# Mutations in a nanobody modelled against a TonB C-terminal domain

The target was a TonB C-terminal domain-containing protein from Helicobacteraceae. Its site comprised a stretch of helix and loop together with a neighbouring strand near the end of the chain. All structures and outcomes described here were predicted by a model, and none was measured experimentally.

Target sequence: MGEEEQEFLEDNLRTIGAITQRYLKYPSIAGQLGQEGINAVEFYLHPNGDISDLRLIRSVGYTLLDKNSLKTIEVAYKDYPRPKTKTKIRIKVYYKIYGR

Starting nanobody sequence: DVQLVESGGGLVQAGGSLGLSCAASGTTSIALAMGWYRQAPGKQREMVATSAIASPPIYADSAKGRFTISRDNAKNTVYLQMNSLKPEDTAVYYCNYVKREGPGSVKSYWGQGTQVTVSS

Here is the predicted structure of the unmutated complex.
């Protein structure tokens, strides 16, 4: 990882996480069925603002939540800050049910 | 906080019918999902039927063809029509209400339950 990529992540990863969280919607059926946990996704973010190679790198064990995380990135990425060089991004996505 | 009021339980002979009702109060938002679960003595609580916004209902295999879930979103109320009841349907039936709390989080609320007893 080059100096420009590391500087971009240090300056922007929190912002990317916050933007992703703004678009995150808990699937209603997953909530009804008690599905929760943490998955993680990876993609490249390009200087023109596009993404490539979006993939799940850690499953939460539920297809609804895993697909929802990928779908969230596909909506949210247009608001991400743009790097000077192609930069690998890894994001954890958290799903939590409160109550019993 | 959401409060759930269940009604409609009771004693019925095998082959009979019962209608359950659960009204939610203490919230102005429409539930992401409402549903019915049941727990028989010595068994774990199990899903019977669920209704989510803009989705077809989901039924347990034991309920398909006999039970029908419906919602009245204006009244924040969920119903379960139970037909062709069998003694193995005997259980406490619980209303479940799922509310969005924030991005990536929901809160699940449960009623106190209503007893359904099906005699042979």
């Amino acid at each position: 990882m080059g100096e420009e990529e590391q500087e971009f992540l240090e300056d922007n990863l929190r912002t990317i996480g916050a933007i992703t969280q703004r678009y995150l919607k808990y699937p209603s059926i997953a909530g009804q069925l008690g599905q929760e946990g943490i998955n993680a996704v990876e993609f490249y973010l390009h200087p023109n603002g596009d993404i490539s190679d979006l993939r799940l790198i850690r499953s939460v064990g539920y297809t609804l939540l895993d697909k929802n995380s990928l779908k969230t990135i596909e909506v949210a990425y247009k608001d991400y800050p743009r790097p000077k060089t192609k930069t690998k991004i890894r994001i954890k996505v958290y799903y939590k049910i409160y109550g019993r | 906080d959401v409060q759930l009021v269940e009604s409609g339980g009771g004693l019925v002979q095998a082959g009979g019918s019962l209608g359950l009702s659960c009204a939610a109060s203490g919230t102005t938002s429409i539930a992401l999902a409402m549903g019915w679960y049941r727990q028989a003595p010595g068994k774990q609580r199990e899903m019977v039927a669920t209704s989510a916004i803009a989705s077809p209902p989901i039924y347990a295999d034991s309920a398909k063809g006999r039970f029908t879930i419906s919602r009245d979103n204006a009244k924040n109320t969920v119903y379960l029509q139970m037909n062709s009841l069998k003694p193995e349907d005997t259980a406490v039936y619980y209303c479940n209400y799922v509310k969005r709390e924030g991005p990536g989080s929901v809160k699940s609320y449960w009623g106190q339950g209503t007893q359904v007893t099906v005699s042979s």

Residues are numbered sequentially along each chain, not by an antibody scheme. On the target, the site included helical residues Q21, S28, I29 and G31 to L33, the intervening loop from L24 to P27, and the strand from Y94 to Y98. Mutations were made only in the binder, mostly in its binding loops (CDR1 to CDR3). Each trial was compared with the parent sequence, the best design up to that point.

Trial 1. S105→D and V106→I altered CDR3, where S105 packed against target Y98. V106 touched target Y26 and I97 and formed backbone hydrogen bonds with K96 and Y98. The variant was a much poorer predicted binder and could not be placed reliably. Either the new charge or the larger branched side chain may have disturbed pairing with the target strand.

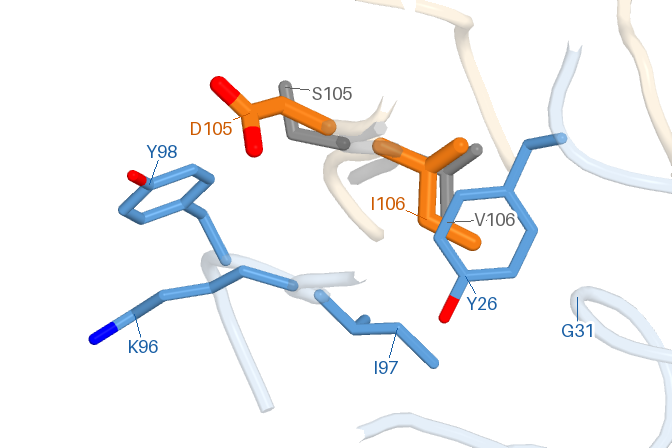
S105→D and V106→I near target Y26, K96, I97 and Y98, with old side chains gray, new ones orange and target residues blue. Here and below, any dashes link polar atoms that lie close in one sampled model; the text goes by what most predictions agree on, which may be fewer bonds.

Trial 2. K107→M replaced a lysine lying against target Y98, and S108→D replaced a serine whose backbone paired with that tyrosine. The modelled interface deteriorated, leaving no dependable arrangement to inspect. Both mutations made CDR3 more negative, but their effects could not be separated.

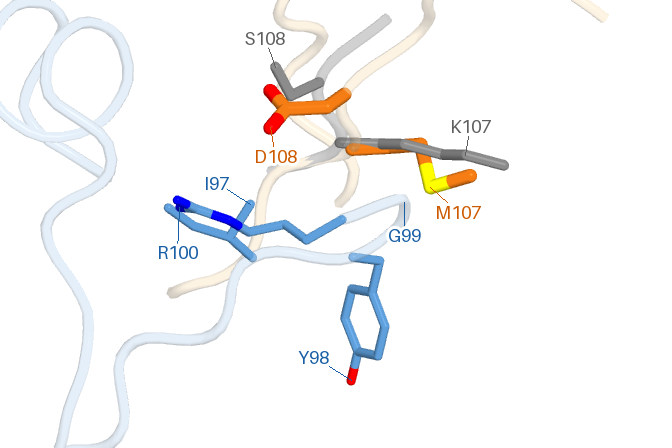
K107→M and S108→D beside target I97, Y98, G99 and R100.

Trial 3. P103→V changed the binder residue touching target Q21, while S108→P changed a backbone partner of target Y98. This design was predicted to bind much worse, and its position was uncertain. Proline lacks an amide hydrogen and restricts the backbone, so it may have interrupted strand pairing at position 108.

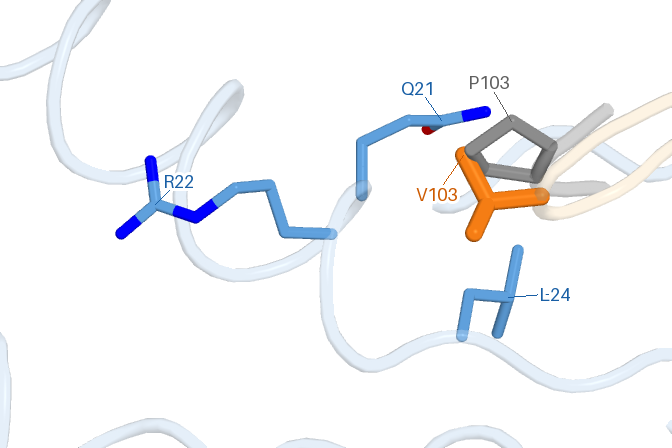
P103→V with target Q21, R22 and L24.

Trial 4. A33→V enlarged a CDR1 residue resting on target Q32, and G104→I added a side chain where the binder backbone bonded to target K96. The result was a poorer predicted binder with no reliable contacts. Crowding beside the target strand was a possible cause, although the valine could also have contributed.

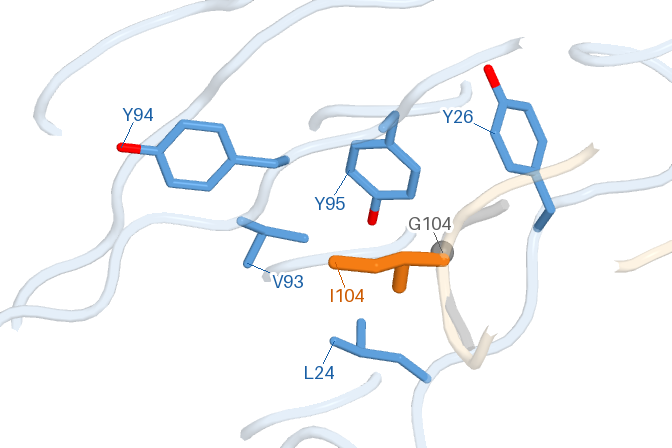
G104→I among target L24, Y26, Y94 and Y95.

Trial 5. G35→Q was combined with R100→W. Binder G35 had only grazed target Q32, whereas binder R100 hydrogen-bonded to the backbone of target Y26. The modelled interface deteriorated sharply, and no clear binding geometry emerged. Loss of the arginine's bond or added bulk at either position could have been responsible.

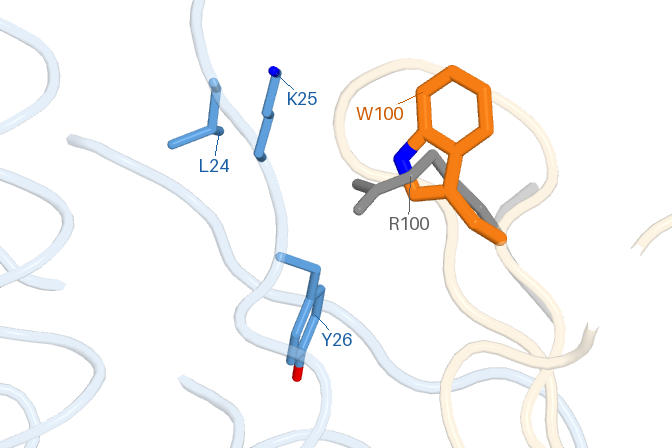
R100→W laid onto the earlier design's pose, near target L24, K25 and Y26.

Trial 6. L32→Y exchanged a CDR1 leucine in contact with target S28 for an aromatic residue. The nanobody was predicted to bind much worse. Its placement was too uncertain to assign contacts, but the larger, rigid ring may have fitted poorly beside the target helix.

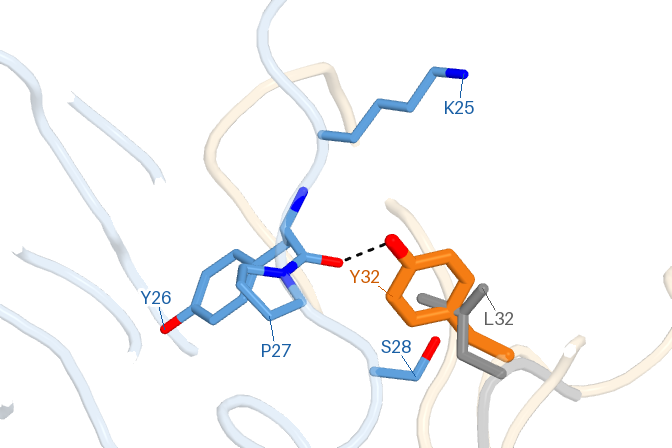
L32→Y alongside target K25, Y26, P27 and S28.

Trial 7. V106→M replaced the valine that lay against target Y26 and I97 and paired with the backbone of K96 and Y98. The variant was a better predicted binder and became the parent sequence. M106 kept the backbone bonds and the Y26 contact while touching target G31 instead of I97, and binder R100 gained a hydrogen bond to target S28. The longer, flexible methionine probably reached across from the strand to the helix more easily than valine.

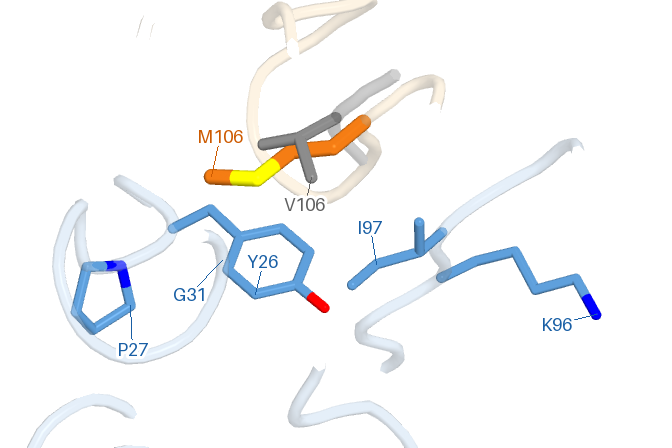
V106→M with target Y26, G31, K96 and I97.

Trial 8. T50→P removed a CDR2 threonine that touched and hydrogen-bonded to target Q32, and S105→T modified a contact with target Y98. The modelled interface improved, and both mutations were carried forward. P50 rested on target L33, T105 stayed against Y98, and binder S51 and the backbone of binder A33 now bonded to Q32. Some packing was lost, including that of binder L32 on S28 and K107 on Y98. A nonpolar partner for L33 and new polar partners for Q32 may have outweighed those losses, although neither mutation was tested alone.

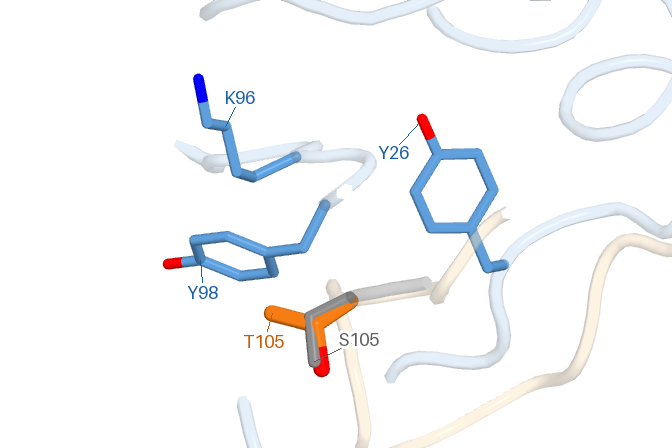
S105→T near target Y26, K96 and Y98.

Trial 9. R100→Y replaced the arginine bonded to target S28 and the Y26 backbone, and T105→W replaced the threonine against target Y98. A much poorer predicted binder resulted, without a trustworthy model of the complex. Tyrosine may have failed to reproduce the arginine's bonds, or tryptophan may have crowded the strand.

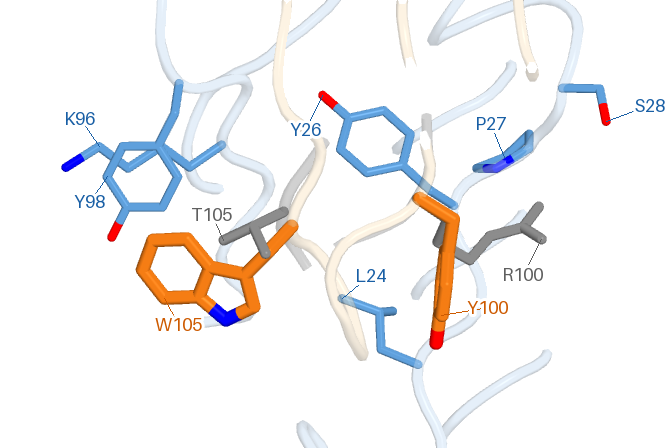
R100→Y and T105→W with target Y26, S28, K96 and Y98.

Trial 10. M106→W changed the strand-pairing residue whose side chain met target Y26 and G31. The design was predicted to bind far worse and had no well-defined position on the target. The space that accommodated valine and methionine was probably too narrow for a rigid indole ring.

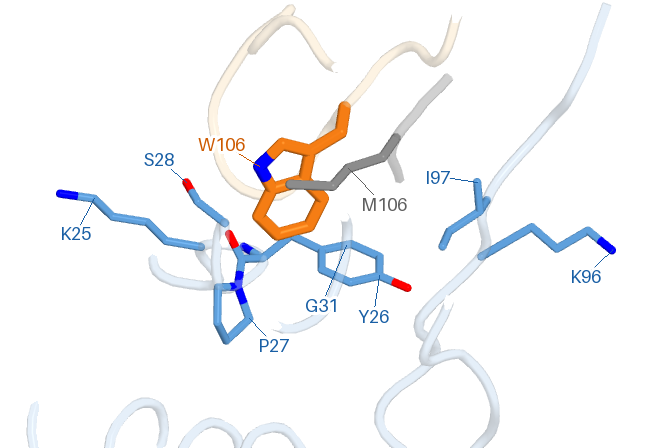
M106→W superimposed on the earlier design's pose, with target Y26, G31, K96 and I97.

Trial 11. P50→T and M106→V restored starting residues where proline touched target L33 and methionine touched target Y26 and G31. The modelled interface deteriorated greatly. T50 returned to Q32 and V106 to Y26 and I97, while binder A33 and S51 lost their hydrogen bonds to Q32. T105 was still present, which suggested that it could not sustain the earlier gains by itself.

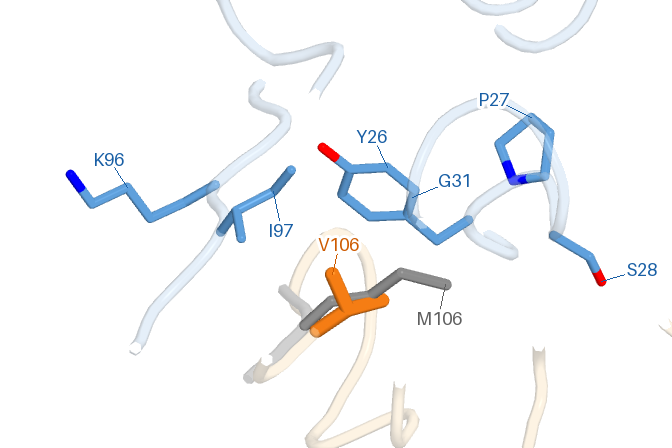
M106→V beside target Y26, G31, K96 and I97.

Trial 12. P103→I was paired with K107→R. P103 had contacted target Q21 and L24 and shared a backbone hydrogen bond with Y26, while K107 scarcely reached target Y98. This was a much poorer predicted binder. R107 packed against Y98, but I103 retained only Q21, and binder P50 and I58 left target L33. Proline may have held CDR3 in a shape that also positioned the rest of the nanobody, though an effect of the arginine could not be excluded.

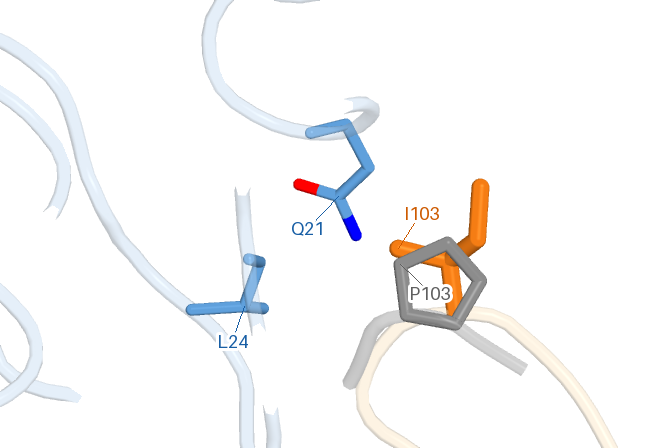
P103→I next to target Q21 and L24.

Trial 13. R100→G removed the side chain bonded to target Y26 and S28, and G104→A added a methyl group to a backbone partner of target K96. The variant was predicted to bind much worse, with no reliable docking arrangement. Losing the arginine's bonds and loosening the loop was a plausible cause, but the alanine's share was unknown.

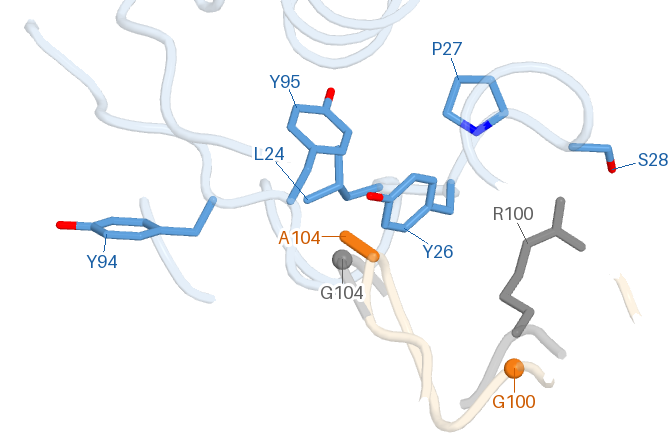
R100→G and G104→A with target L24, Y26, S28 and Y94.

Trial 14. R100→G was next combined with M106→V, changing the arginine bonded to target Y26 and S28 and the methionine against Y26 and G31. The modelled interface deteriorated severely, and contacts could not be assigned. Shortening both side chains probably left too little support around target Y26.

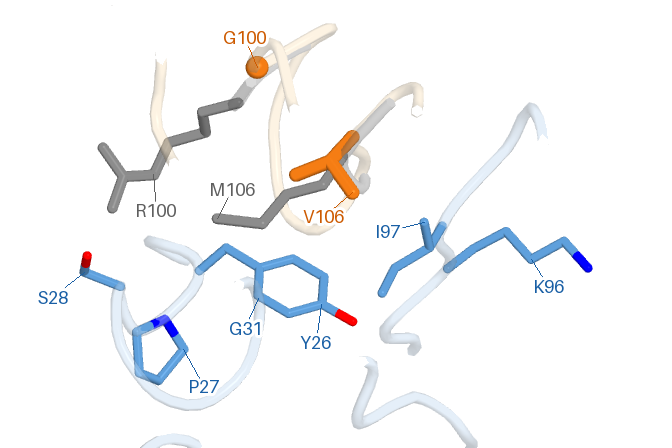
R100→G and M106→V near target Y26, S28, G31 and I97.

Trial 15. G104→F placed an aromatic ring on the residue whose backbone paired with target K96. The nanobody was a far poorer predicted binder. F104 kept that pairing and gained contacts with target Q21 and L24, but binder A33 and Y37 lost their bonds to target Q32, and P50 left L33. Making room for the ring apparently shifted the binder at the expense of its helix contacts.

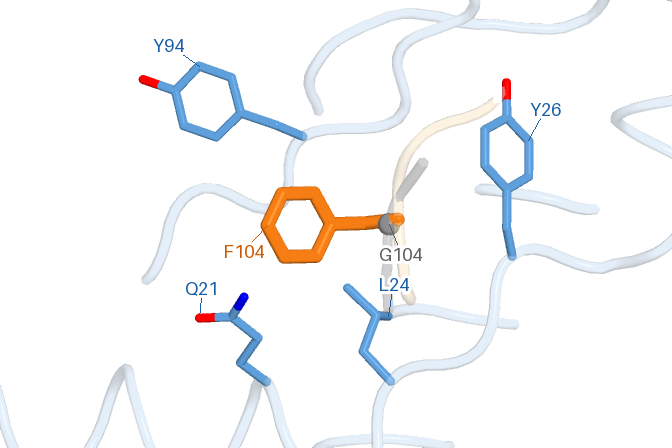
G104→F among target Q21, L24, Y26 and Y94.

Trial 16. A33→Y and G104→S changed residues whose backbones bonded to target Q32 and K96, respectively. The design was predicted to bind better, and both mutations entered the parent sequence. Those bonds persisted, Y33 packed against target S28, and S104 added a hydrogen bond to the target Y94 backbone. Binder V98 and K107 also gained packing on target Q32 and Y98, respectively. Both new side chains seemed to add contacts without displacing the main ones, but neither could be credited alone.

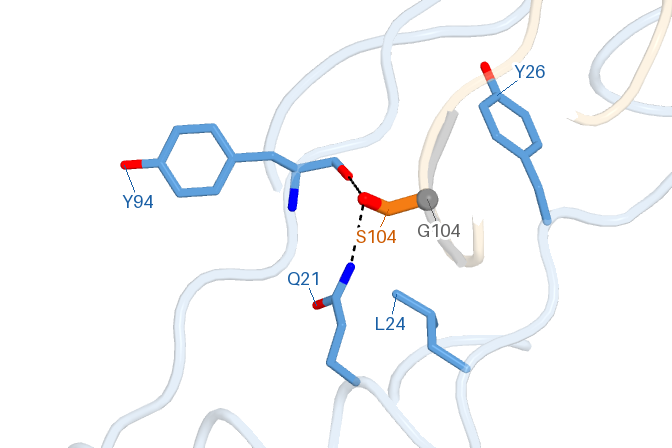
G104→S among target Q21, L24, Y26 and Y94.

Trial 17. R100→N shortened the arginine that bonded to target Y26 and S28 and now also lay against the similarly charged target K25. The modelled interface deteriorated. N100 made only glancing contact with Y26, although binder M106 picked up packing on target G31. The arginine's reach and hydrogen bonds were probably worth more than relief from charge repulsion.

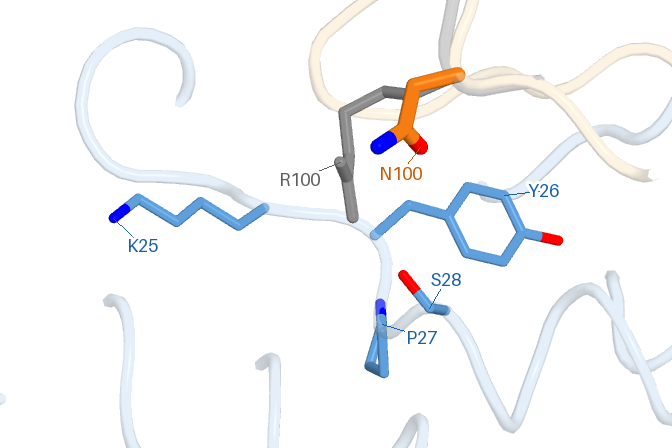
R100→N beside target K25, Y26, P27 and S28.

Trial 18. S51→P replaced the CDR2 serine that touched and hydrogen-bonded to target Q32. The outcome was a much poorer predicted binder. P51 hardly reached Q32, binder Y33 and Y37 lost their bonds to it, and P50 lost target L33, despite new helix contacts from binder I53, A54 and V98. Removing the hydroxyl and constraining the backbone probably disrupted the network around Q32.

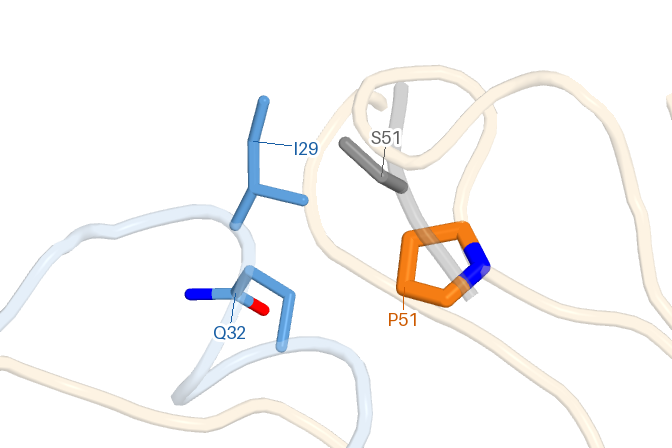
S51→P with target I29 and Q32.

Trial 19. L32→G removed the side chain of a binder residue whose backbone hydrogen-bonded to target Q32. Predicted binding was essentially unchanged, and the parent sequence was retained. G32 made the same bond, suggesting that the leucine side chain contributed little at this stage.

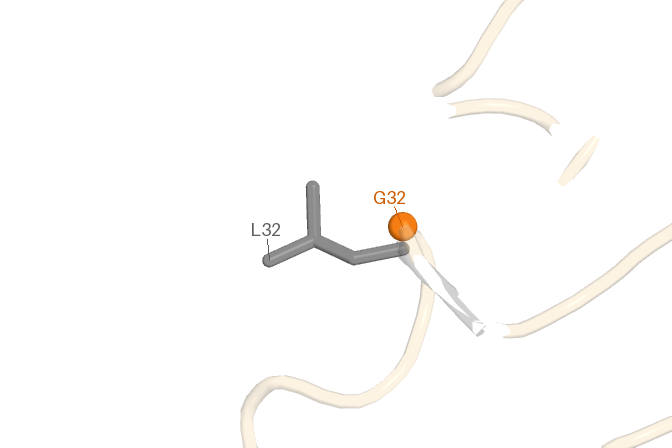
L32→G, with no target residue close enough to be drawn.

The best design overall came from trial 16 and carried A33→Y, T50→P, G104→S, S105→T and V106→M. It was predicted to bind far better than the starting nanobody, and its interface was modelled with confidence.

Final sequence: DVQLVESGGGLVQAGGSLGLSCAASGTTSIALYMGWYRQAPGKQREMVAPSAIASPPIYADSAKGRFTISRDNAKNTVYLQMNSLKPEDTAVYYCNYVKREGPSTMKSYWGQGTQVTVSS

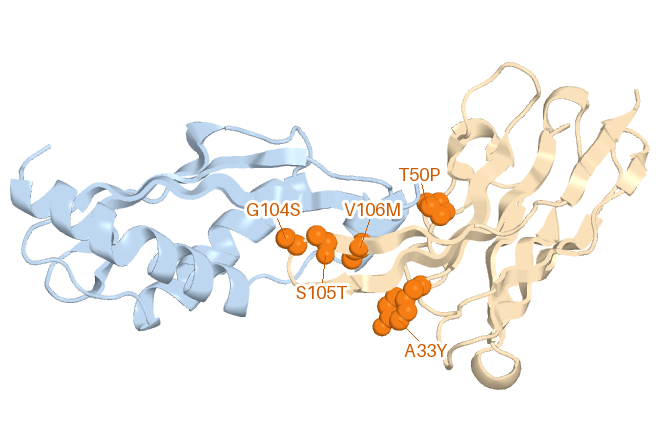
The whole final complex, with the target pale blue, the binder pale orange and side chains that differ from the start shown as orange spheres.

Along the target strand, the predictions favored backbone pairing of binder positions 104, 106 and 108 with K96 and Y98. Position 106 did best with flexible, nonpolar methionine against target Y26. A small serine at 104 reached the target Y94 backbone, while binder T105 and K107 lay against Y98. At the target loop, the favored binder residues were proline at 103, against Q21 and L24, and a long hydrogen-bond donor, arginine, at 100.

At the helix, the predictions favored surrounding target Q32 with hydrogen bonds from binder S51, Y37 and the backbone of positions 32 and 33, flanked by Y33 on target S28 and P50 on target L33. They disfavored the aromatic residues tried at binder positions 32, 104 and 106, proline at 51, and a shorter side chain at 100. Aspartate at 105 or 108 and proline at 108 also appeared unfavorable, though each was tested only alongside another mutation. New local packing did not improve predicted binding when it came at the cost of the bonds to Q32.